# Sequence variants of a minibinder against MutH

The target is the DNA mismatch repair protein MutH from Actinobacillus pleuropneumoniae serotype 5b.

Target sequence: MQLSTFSHSEDELLKKANWLAGFTLGEIAHQLNIDVPLDLRRDKGWVGQLIETALGAKAGSKPEQDFAHLGIELKTIPINHKGFPLETTFVSLAPLTQNTGITWQTSHVRHKLQKVLWIPVQGERHIPVAERHIGQPILWEPSCEQEQQLKNDWEELMEYIIFGRLNEINATLGEVLQLRPKGRNRRSLTAAVNQQGERVQSLPLGFYLRKQFTAEILQNFLRSPL

Starting binder sequence: MKSFIGKLFFAGSSRKSIGKEDIEAVKKGLEPFSDEQVDQFIAKIETLVSFGPDDVDFENISEKMKKKSKKIKKDLKKLLKEVKKLR

Every structure and outcome described here is a prediction, and none rests on a binding measurement.

## 1. F51P and I61M

The first step mutates two loop residues of the binder: F51, which lies against target K15 and N18, and I61, which meets target L3, W19 and Q31. Computed binding stays about level, and the starting design remains the parent sequence, the best so far and the basis for the next step. P51 has no steady partner, and M61 keeps only target W19. New contacts with target F221 and L222 elsewhere may offset these losses.

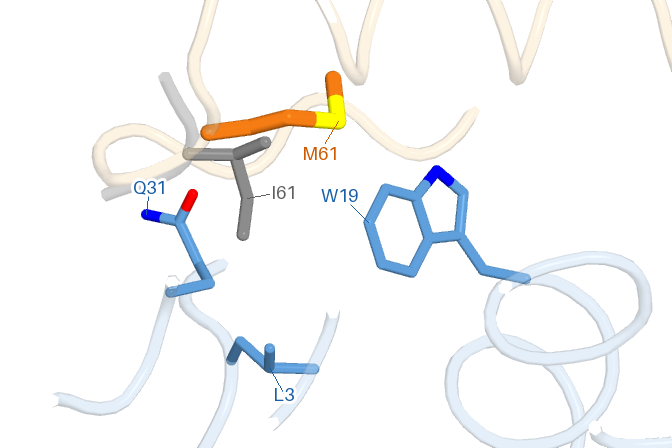
I61M is shown with target L3, W19 and Q31, with the old side chain in gray, the new one in orange and target residues in blue. Here and below, any dashes link polar atoms that lie close in one sampled model; the text goes by what most predictions agree on, which may be fewer bonds.

## 2. F9M and A43Y

In binder helix 1, F9 rests on a hydrophobic patch formed by target I79, P120, I138 and L218, while A43 in helix 3 has no steady contact. With both mutated, computed binding goes down, and the pair is dropped. M9 retains target I79 and P120 and adds a backbone hydrogen bond with Q136, and Y43 reaches target L226. The cost could come from either mutation.

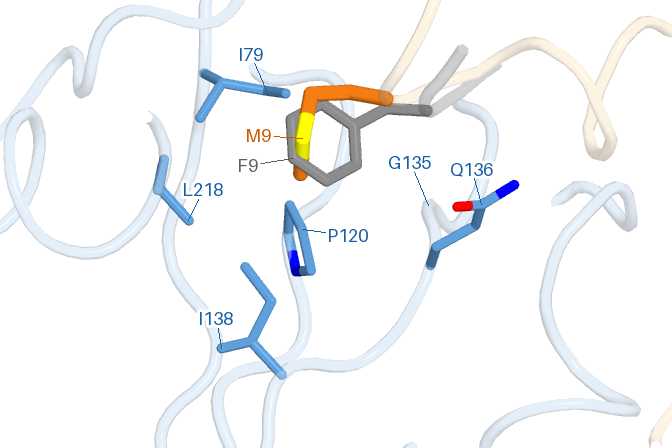
F9M is shown with target I79, P120, G135, Q136, I138 and L218.

## 3. F9E

This step puts a charged side chain in place of the ring on that same patch. Computed binding is essentially unchanged, and the parent sequence stands. The binder shifts, and E9 lies against target K82, hydrogen bonding to the backbone of K82 and G83. The shift probably spares the carboxylate a hydrophobic environment and supplies substitute contacts.

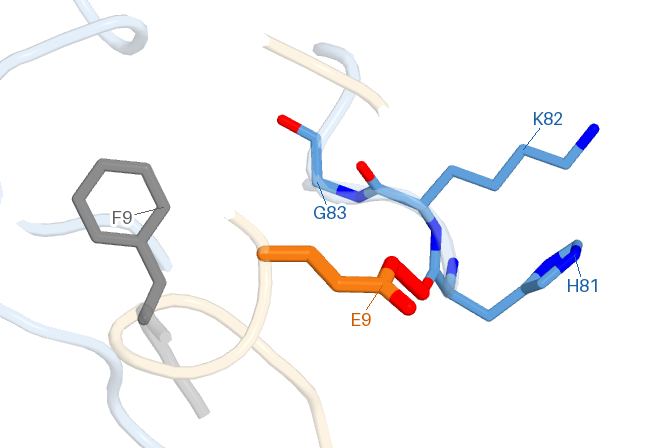
F9E appears with target H81, K82 and G83, with the old binder laid onto the new pose.

## 4. K2Q and K68F

Binder K2, in the N-terminal loop, touches target K82. K68 in helix 4 leans on target F23 and forms a salt bridge with E27. Computed binding goes down sharply when both lysines are replaced, and neither mutation is kept. The variant cannot be placed reliably on the target, so its contacts are unknown. Phenylalanine cannot form the salt bridge, which is a plausible cause, but K2Q may also contribute.

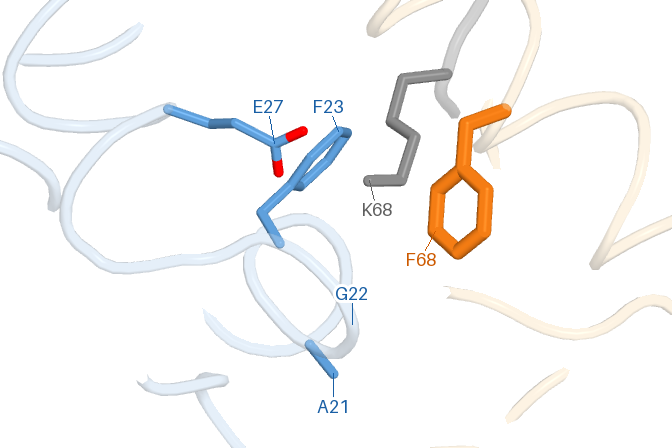
K68F is shown with target A21, G22, F23 and E27.

## 5. K44F and S69V

Both mutations remove a hydrogen-bonding group. K44 in binder helix 3 contacts target F221 and bonds to its backbone, and S69 in helix 4 bonds to target W19 while touching W19 and F23. Computed binding goes down, leaving the parent sequence in place. No dependable binding geometry emerges. The missing polar groups may be responsible, although their separate effects are unresolved.

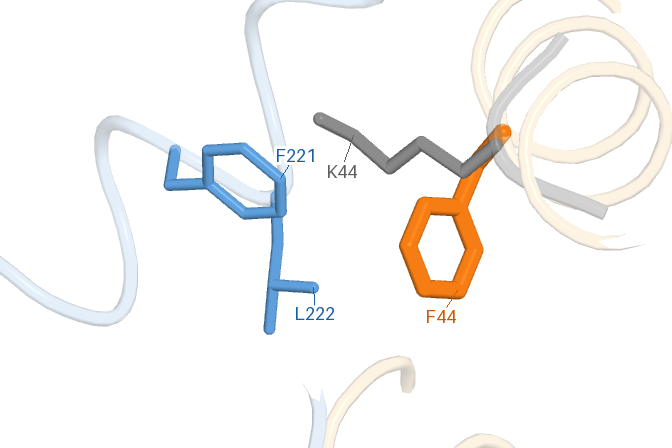
K44F appears with target F221 and L222, with the old binder overlaid on the new pose.

## 6. Q37E and E59G

Q37 in binder helix 3 only grazes target R223. The loop residue E59 makes a backbone hydrogen bond with target M1 and also bonds to Q2. Computed binding goes up by a large margin, and this variant becomes the parent sequence.

E37 now rests against target R223, whereas G59 hardly reaches target Q2. Binder Q40 and K44 gain contacts with target S224 and L222, respectively. A negative charge beside the arginine may draw helix 3 toward the target's C-terminal end, and glycine may let the loop relax, but neither mutation can be credited alone.

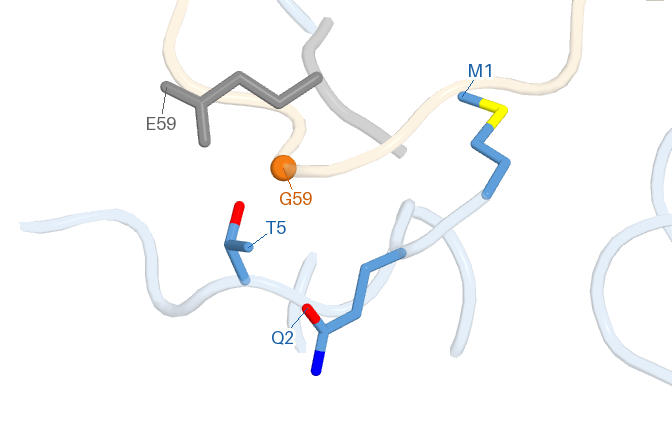
E59G is shown with target M1, Q2 and T5.

## 7. K44R and V56K

Binder K44 now hydrogen bonds to the backbone of target F221 and S224 and touches F221, L222 and L226. The loop residue V56 sits against target K15 and K16. Mutating both makes computed binding go down, so the variant is set aside. R44 preserves those hydrogen bonds, but K56 has no stable contact. Repulsion between the new lysine and the target's lysines is a reasonable inference.

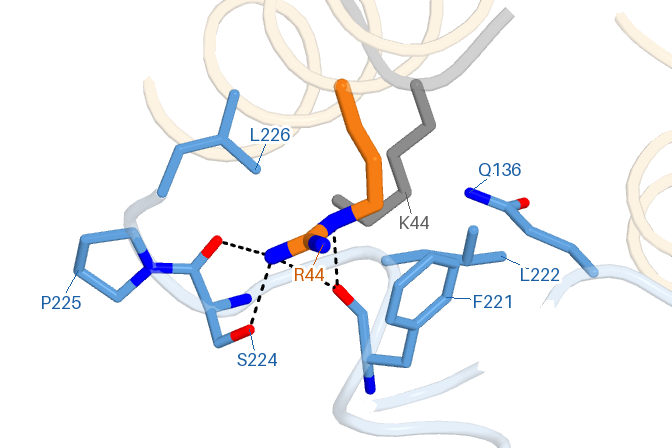
K44R is shown with target Q136, F221, L222, S224, P225 and L226.

## 8. F9V

In the current parent sequence, F9 covers target I79, P120, I138, L218 and L222 and shares a backbone hydrogen bond with Q136. Valine leaves computed binding about where it was and is not adopted. V9 meets target Q122, H133 and G135 instead, and the binder's N-terminus gains contacts. As with F9E, the interface seems able to rearrange around the loss of the ring.

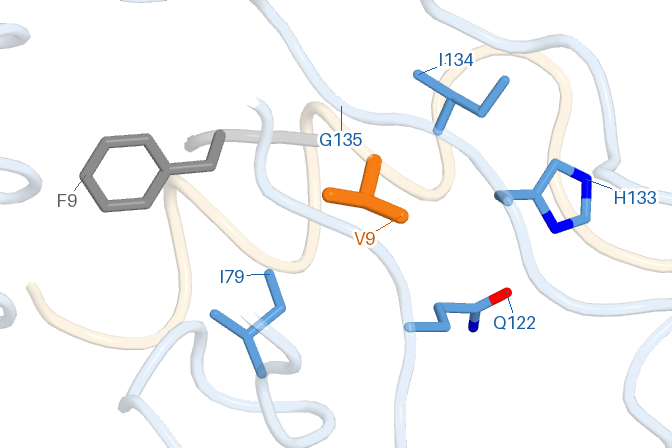
F9V appears with target I79, Q122, H133, I134 and G135, with the old binder superposed on the new pose.

## 9. F41L and L48H

Both positions lie in binder helix 3, where F41 contacts target L222 and L48 contacts target N18 and Q136. Computed binding goes down, and the parent sequence is retained. L41 scarcely reaches its former partner, while H48 keeps both of its own and adds a hydrogen bond to target N18. That bond may not repay the loss of hydrophobic surface at one or both positions.

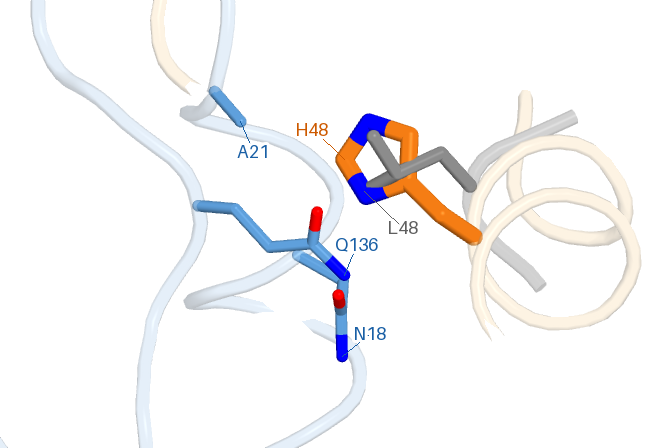
L48H is shown with target N18, A21 and Q136.

## 10. N60I

The binder loop residue N60 pairs with target Q2 through a hydrogen bond between their backbones. With isoleucine there, computed binding goes down steeply, and the mutation is discarded. I60 touches target M1, and its backbone bonds to target Q31 instead of Q2. Asparagine readily adopts backbone conformations that a beta-branched residue disfavors, so the mutation probably alters the shape of the loop.

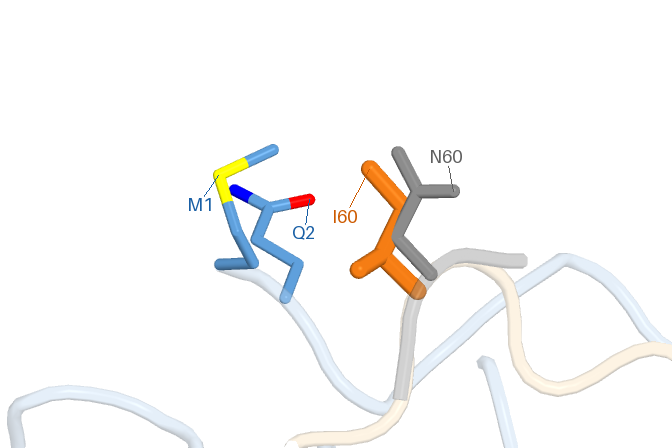
N60I is shown with target M1 and Q2.

## 11. T47H

T47 in binder helix 3 makes only glancing contact with target N18 and L226. Computed binding holds steady with histidine, so threonine stays. H47 hydrogen bonds to target N18 and lies against L226, but binder F9 and F10 lose some contacts. The gains and losses may cancel.

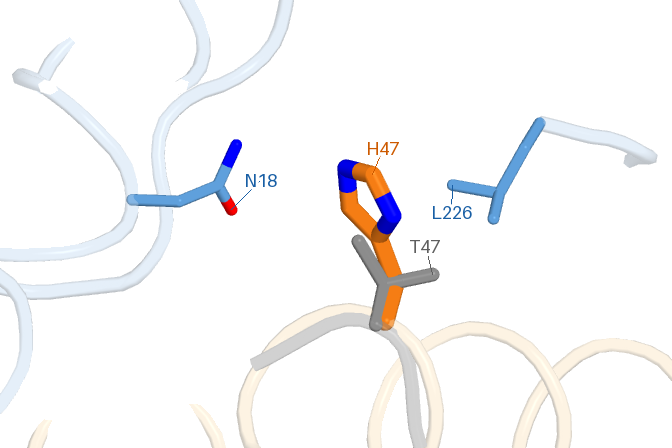
T47H is shown with target N18 and L226.

## 12. K44W and N60E

This step replaces binder K44, which bonds to the backbone of target F221 and S224, together with N60, the backbone partner of target Q2. Computed binding goes down a long way, and both mutations are dropped. W44 touches target Q136, F221 and L226 but makes none of the lysine's hydrogen bonds. E60, like I60, exchanges target Q2 for Q31. Either disruption could account for the result.

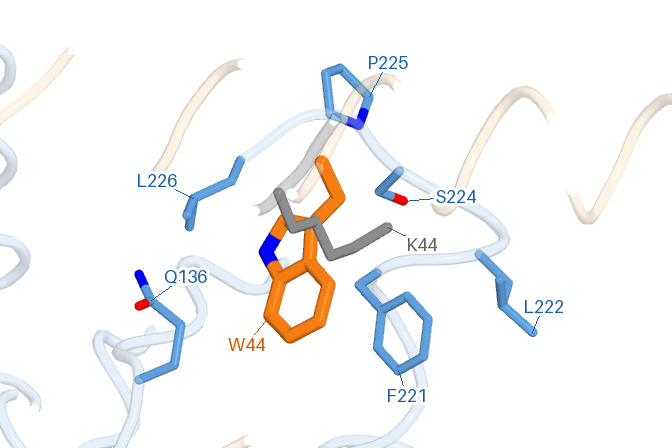
K44W is shown with target Q136, F221, L222, S224, P225 and L226.

## 13. P32N and Q40N

Binder P32, in a loop, brushes target R223, and Q40 in helix 3 lies along target R223, S224 and P225. Computed binding goes up slightly, and both mutations enter the parent sequence. N32 remains peripheral, whereas N40 keeps the glutamine's partners and adds a hydrogen bond to the backbone of target R223. The shorter amide may fit this spacing better, though an effect of removing the proline cannot be excluded.

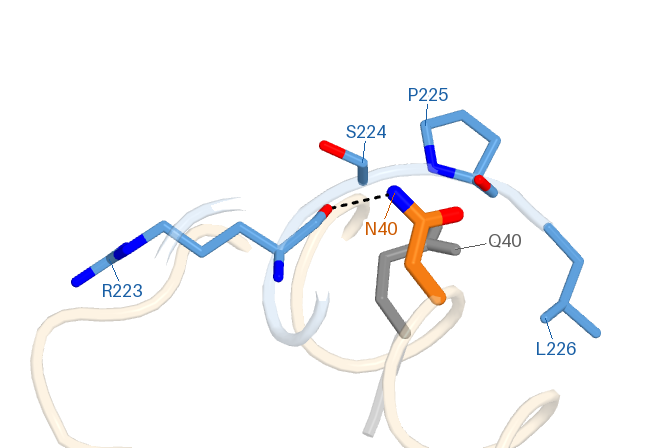
Q40N is shown with target R223, S224, P225 and L226.

## 14. T47V and F51I

T47 in binder helix 3 is still at the fringe of target N18 and L226, and the loop residue F51 now contacts only target K15. With this pair of mutations, computed binding goes up a little, and both are carried forward. V47 is as loosely engaged as the threonine, but I51 touches target K15, N18 and W19. A compact aliphatic group may sit against this target helix better than a ring, although the step does not isolate it.

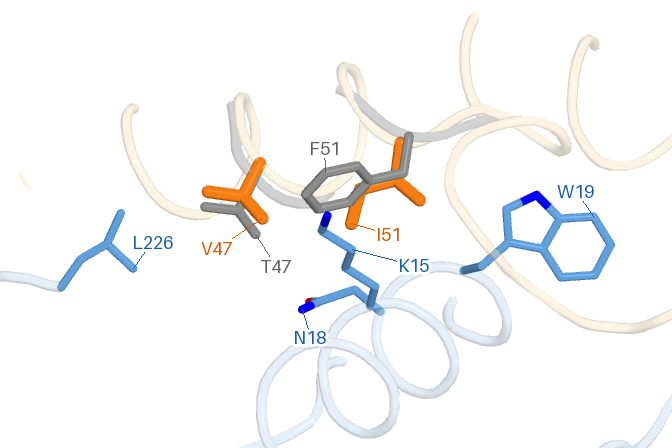
F51I and T47V are shown with target K15, N18, W19 and L226.

## 15. F4L

F4, in the binder's N-terminal loop, has no persistent contact with the target. Leucine makes no appreciable difference to computed binding and is not retained. L4 skims target G22, H133 and I134, while its neighbors gain some contacts and lose others. This side chain probably contributes little to the interface.

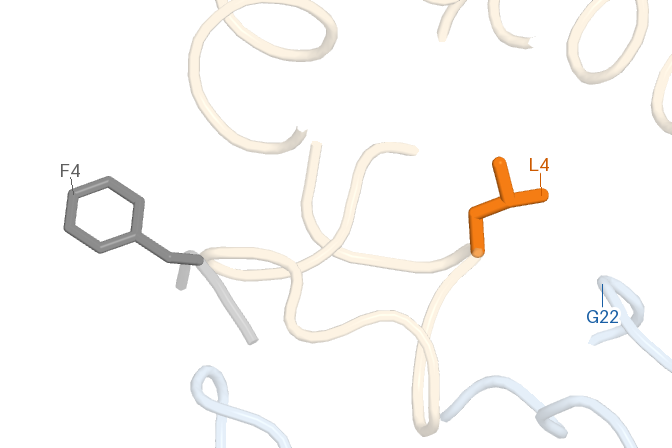
F4L appears with target G22, with the old binder laid onto the new pose.

## 16. S13R

S13, in the loop after binder helix 1, touches target H133 and bonds to it through its own backbone. Computed binding goes up, and R13 joins the parent sequence. The backbone bond persists, binder R15 adds another to target H133, and binder V47 settles against target L226. The new side chain forms no salt bridge, so its own contacts do not explain the gain, which may come from a change in how the loop lies.

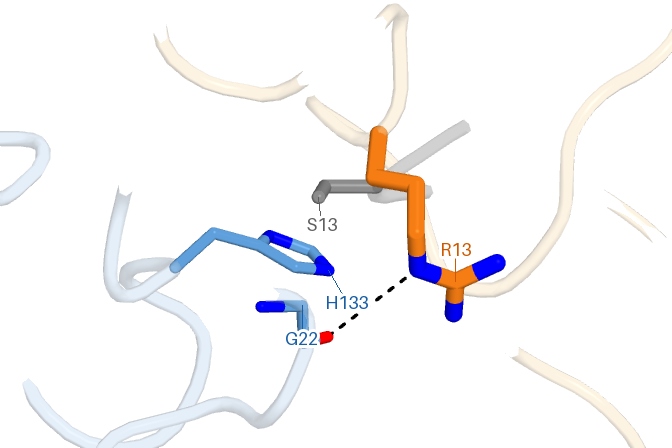
S13R is shown with target G22 and H133.

## 17. I51Q and M65D

Two hydrophobic binder residues become polar: I51, the loop residue against target K15, N18 and W19, and M65 in helix 4, which spans target W19, F23, E27 and Q31. Computed binding goes down slightly, and the parent sequence stands. Q51 keeps target K15 and N18, and D65 keeps target F23 and Q31, but both lose W19. Reduced cover of that ring, or a negative charge near target E27, may explain the small cost.

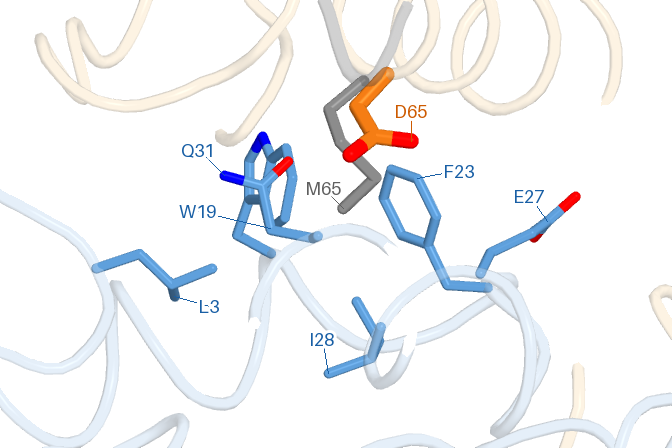
M65D is shown with target L3, W19, F23, E27, I28 and Q31.

## 18. S3I and K44A

S3, in the binder's N-terminal loop, touches target K82. Binder K44 lies against target F221 and L226 and bonds to the backbone of F221 and S224. Here computed binding goes down, and neither mutation is kept. I3 moves to target H81, and A44 retains only its backbone bond to target Q136. Loss of the lysine's side-chain interactions is the likelier cause, though S3I may share in it.

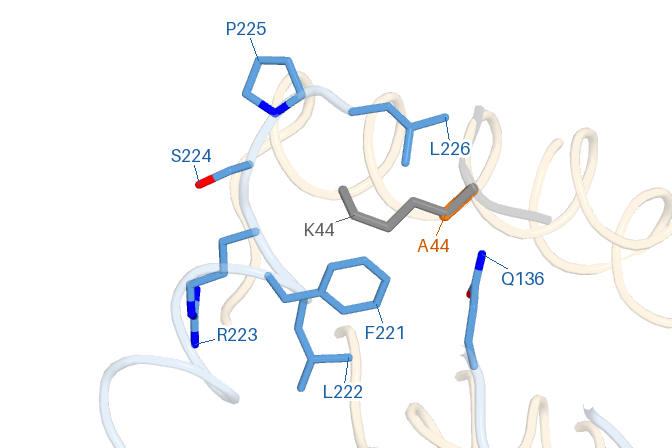
K44A is shown with target Q136, F221, L222, R223, S224, P225 and L226.

## 19. K44R

Binder K44, with the same contacts to target Q136, F221, S224 and L226, now becomes arginine with no accompanying mutation. Computed binding is about the same, and lysine stays. R44 bonds to the backbone of target F221, L222 and S224, which suggests that either long, positively charged donor suits the site. The result also points to V56K as the liability in step 7, although the parent sequence has changed since then.

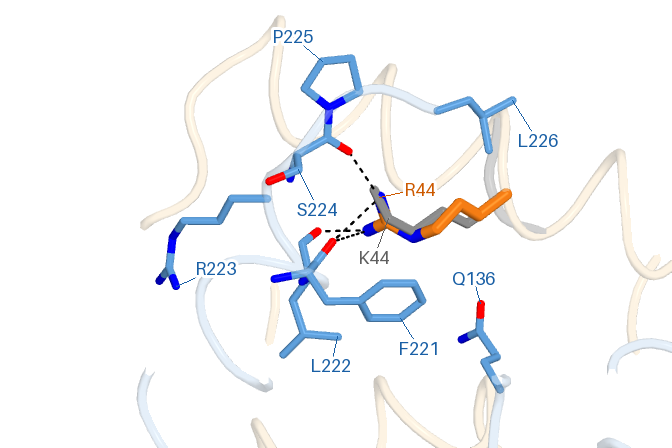
K44R is shown with target Q136, F221, L222, R223, S224, P225 and L226.

## The final design and what the predictions favor

The best design is the variant from step 16, which carries P32N, Q37E, Q40N, T47V, F51I and E59G along with S13R. Its computed binding is far above that of the starting design, and its interface is predicted with confidence.

Final binder sequence: MKSFIGKLFFAGRSRKSIGKEDIEAVKKGLENFSDEEVDNFIAKIEVLVSIGPDDVDFGNISEKMKKKSKKIKKDLKKLLKEVKKLR

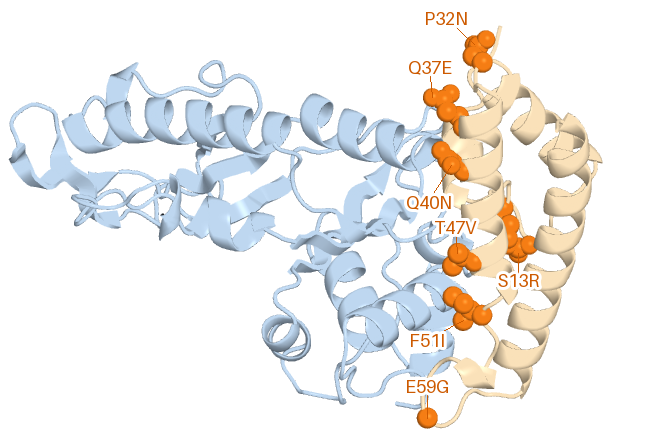
The whole final complex is shown with the target in pale blue, the binder in pale orange and the side chains that differ from the start as orange spheres.

At the target's C-terminal end, the predictions favor polar partners on binder helix 3. These are an acid at position 37, which forms a salt bridge with target R223 in the final model, a short amide at 40, and lysine or arginine at 44 to bond to the target backbone. Every variant with an aromatic residue or alanine at 44 fares worse, though each carries a second mutation. Binder F41 and L48 are favored over the leucine and histidine pair.

Around target K15, K16, W19 and F23, the favored surface is mostly hydrophobic, supplied by binder I51, V56, F58, I61, M65 and I72. Binder S69 adds a hydrogen bond to target W19, and binder K68 a salt bridge to target E27. The predictions argue against a positive charge at binder position 56 and for keeping asparagine at 60, where isoleucine alone causes a large computed loss.

Near target H133, the predictions favor arginine at binder position 13, in a loop that engages through its backbone. Binder F9 and F10 cover the neighboring surface around target I79, but F10 is untested and position 9 tolerates both glutamate and valine, so a well-packed residue is not necessarily indispensable to predicted binding.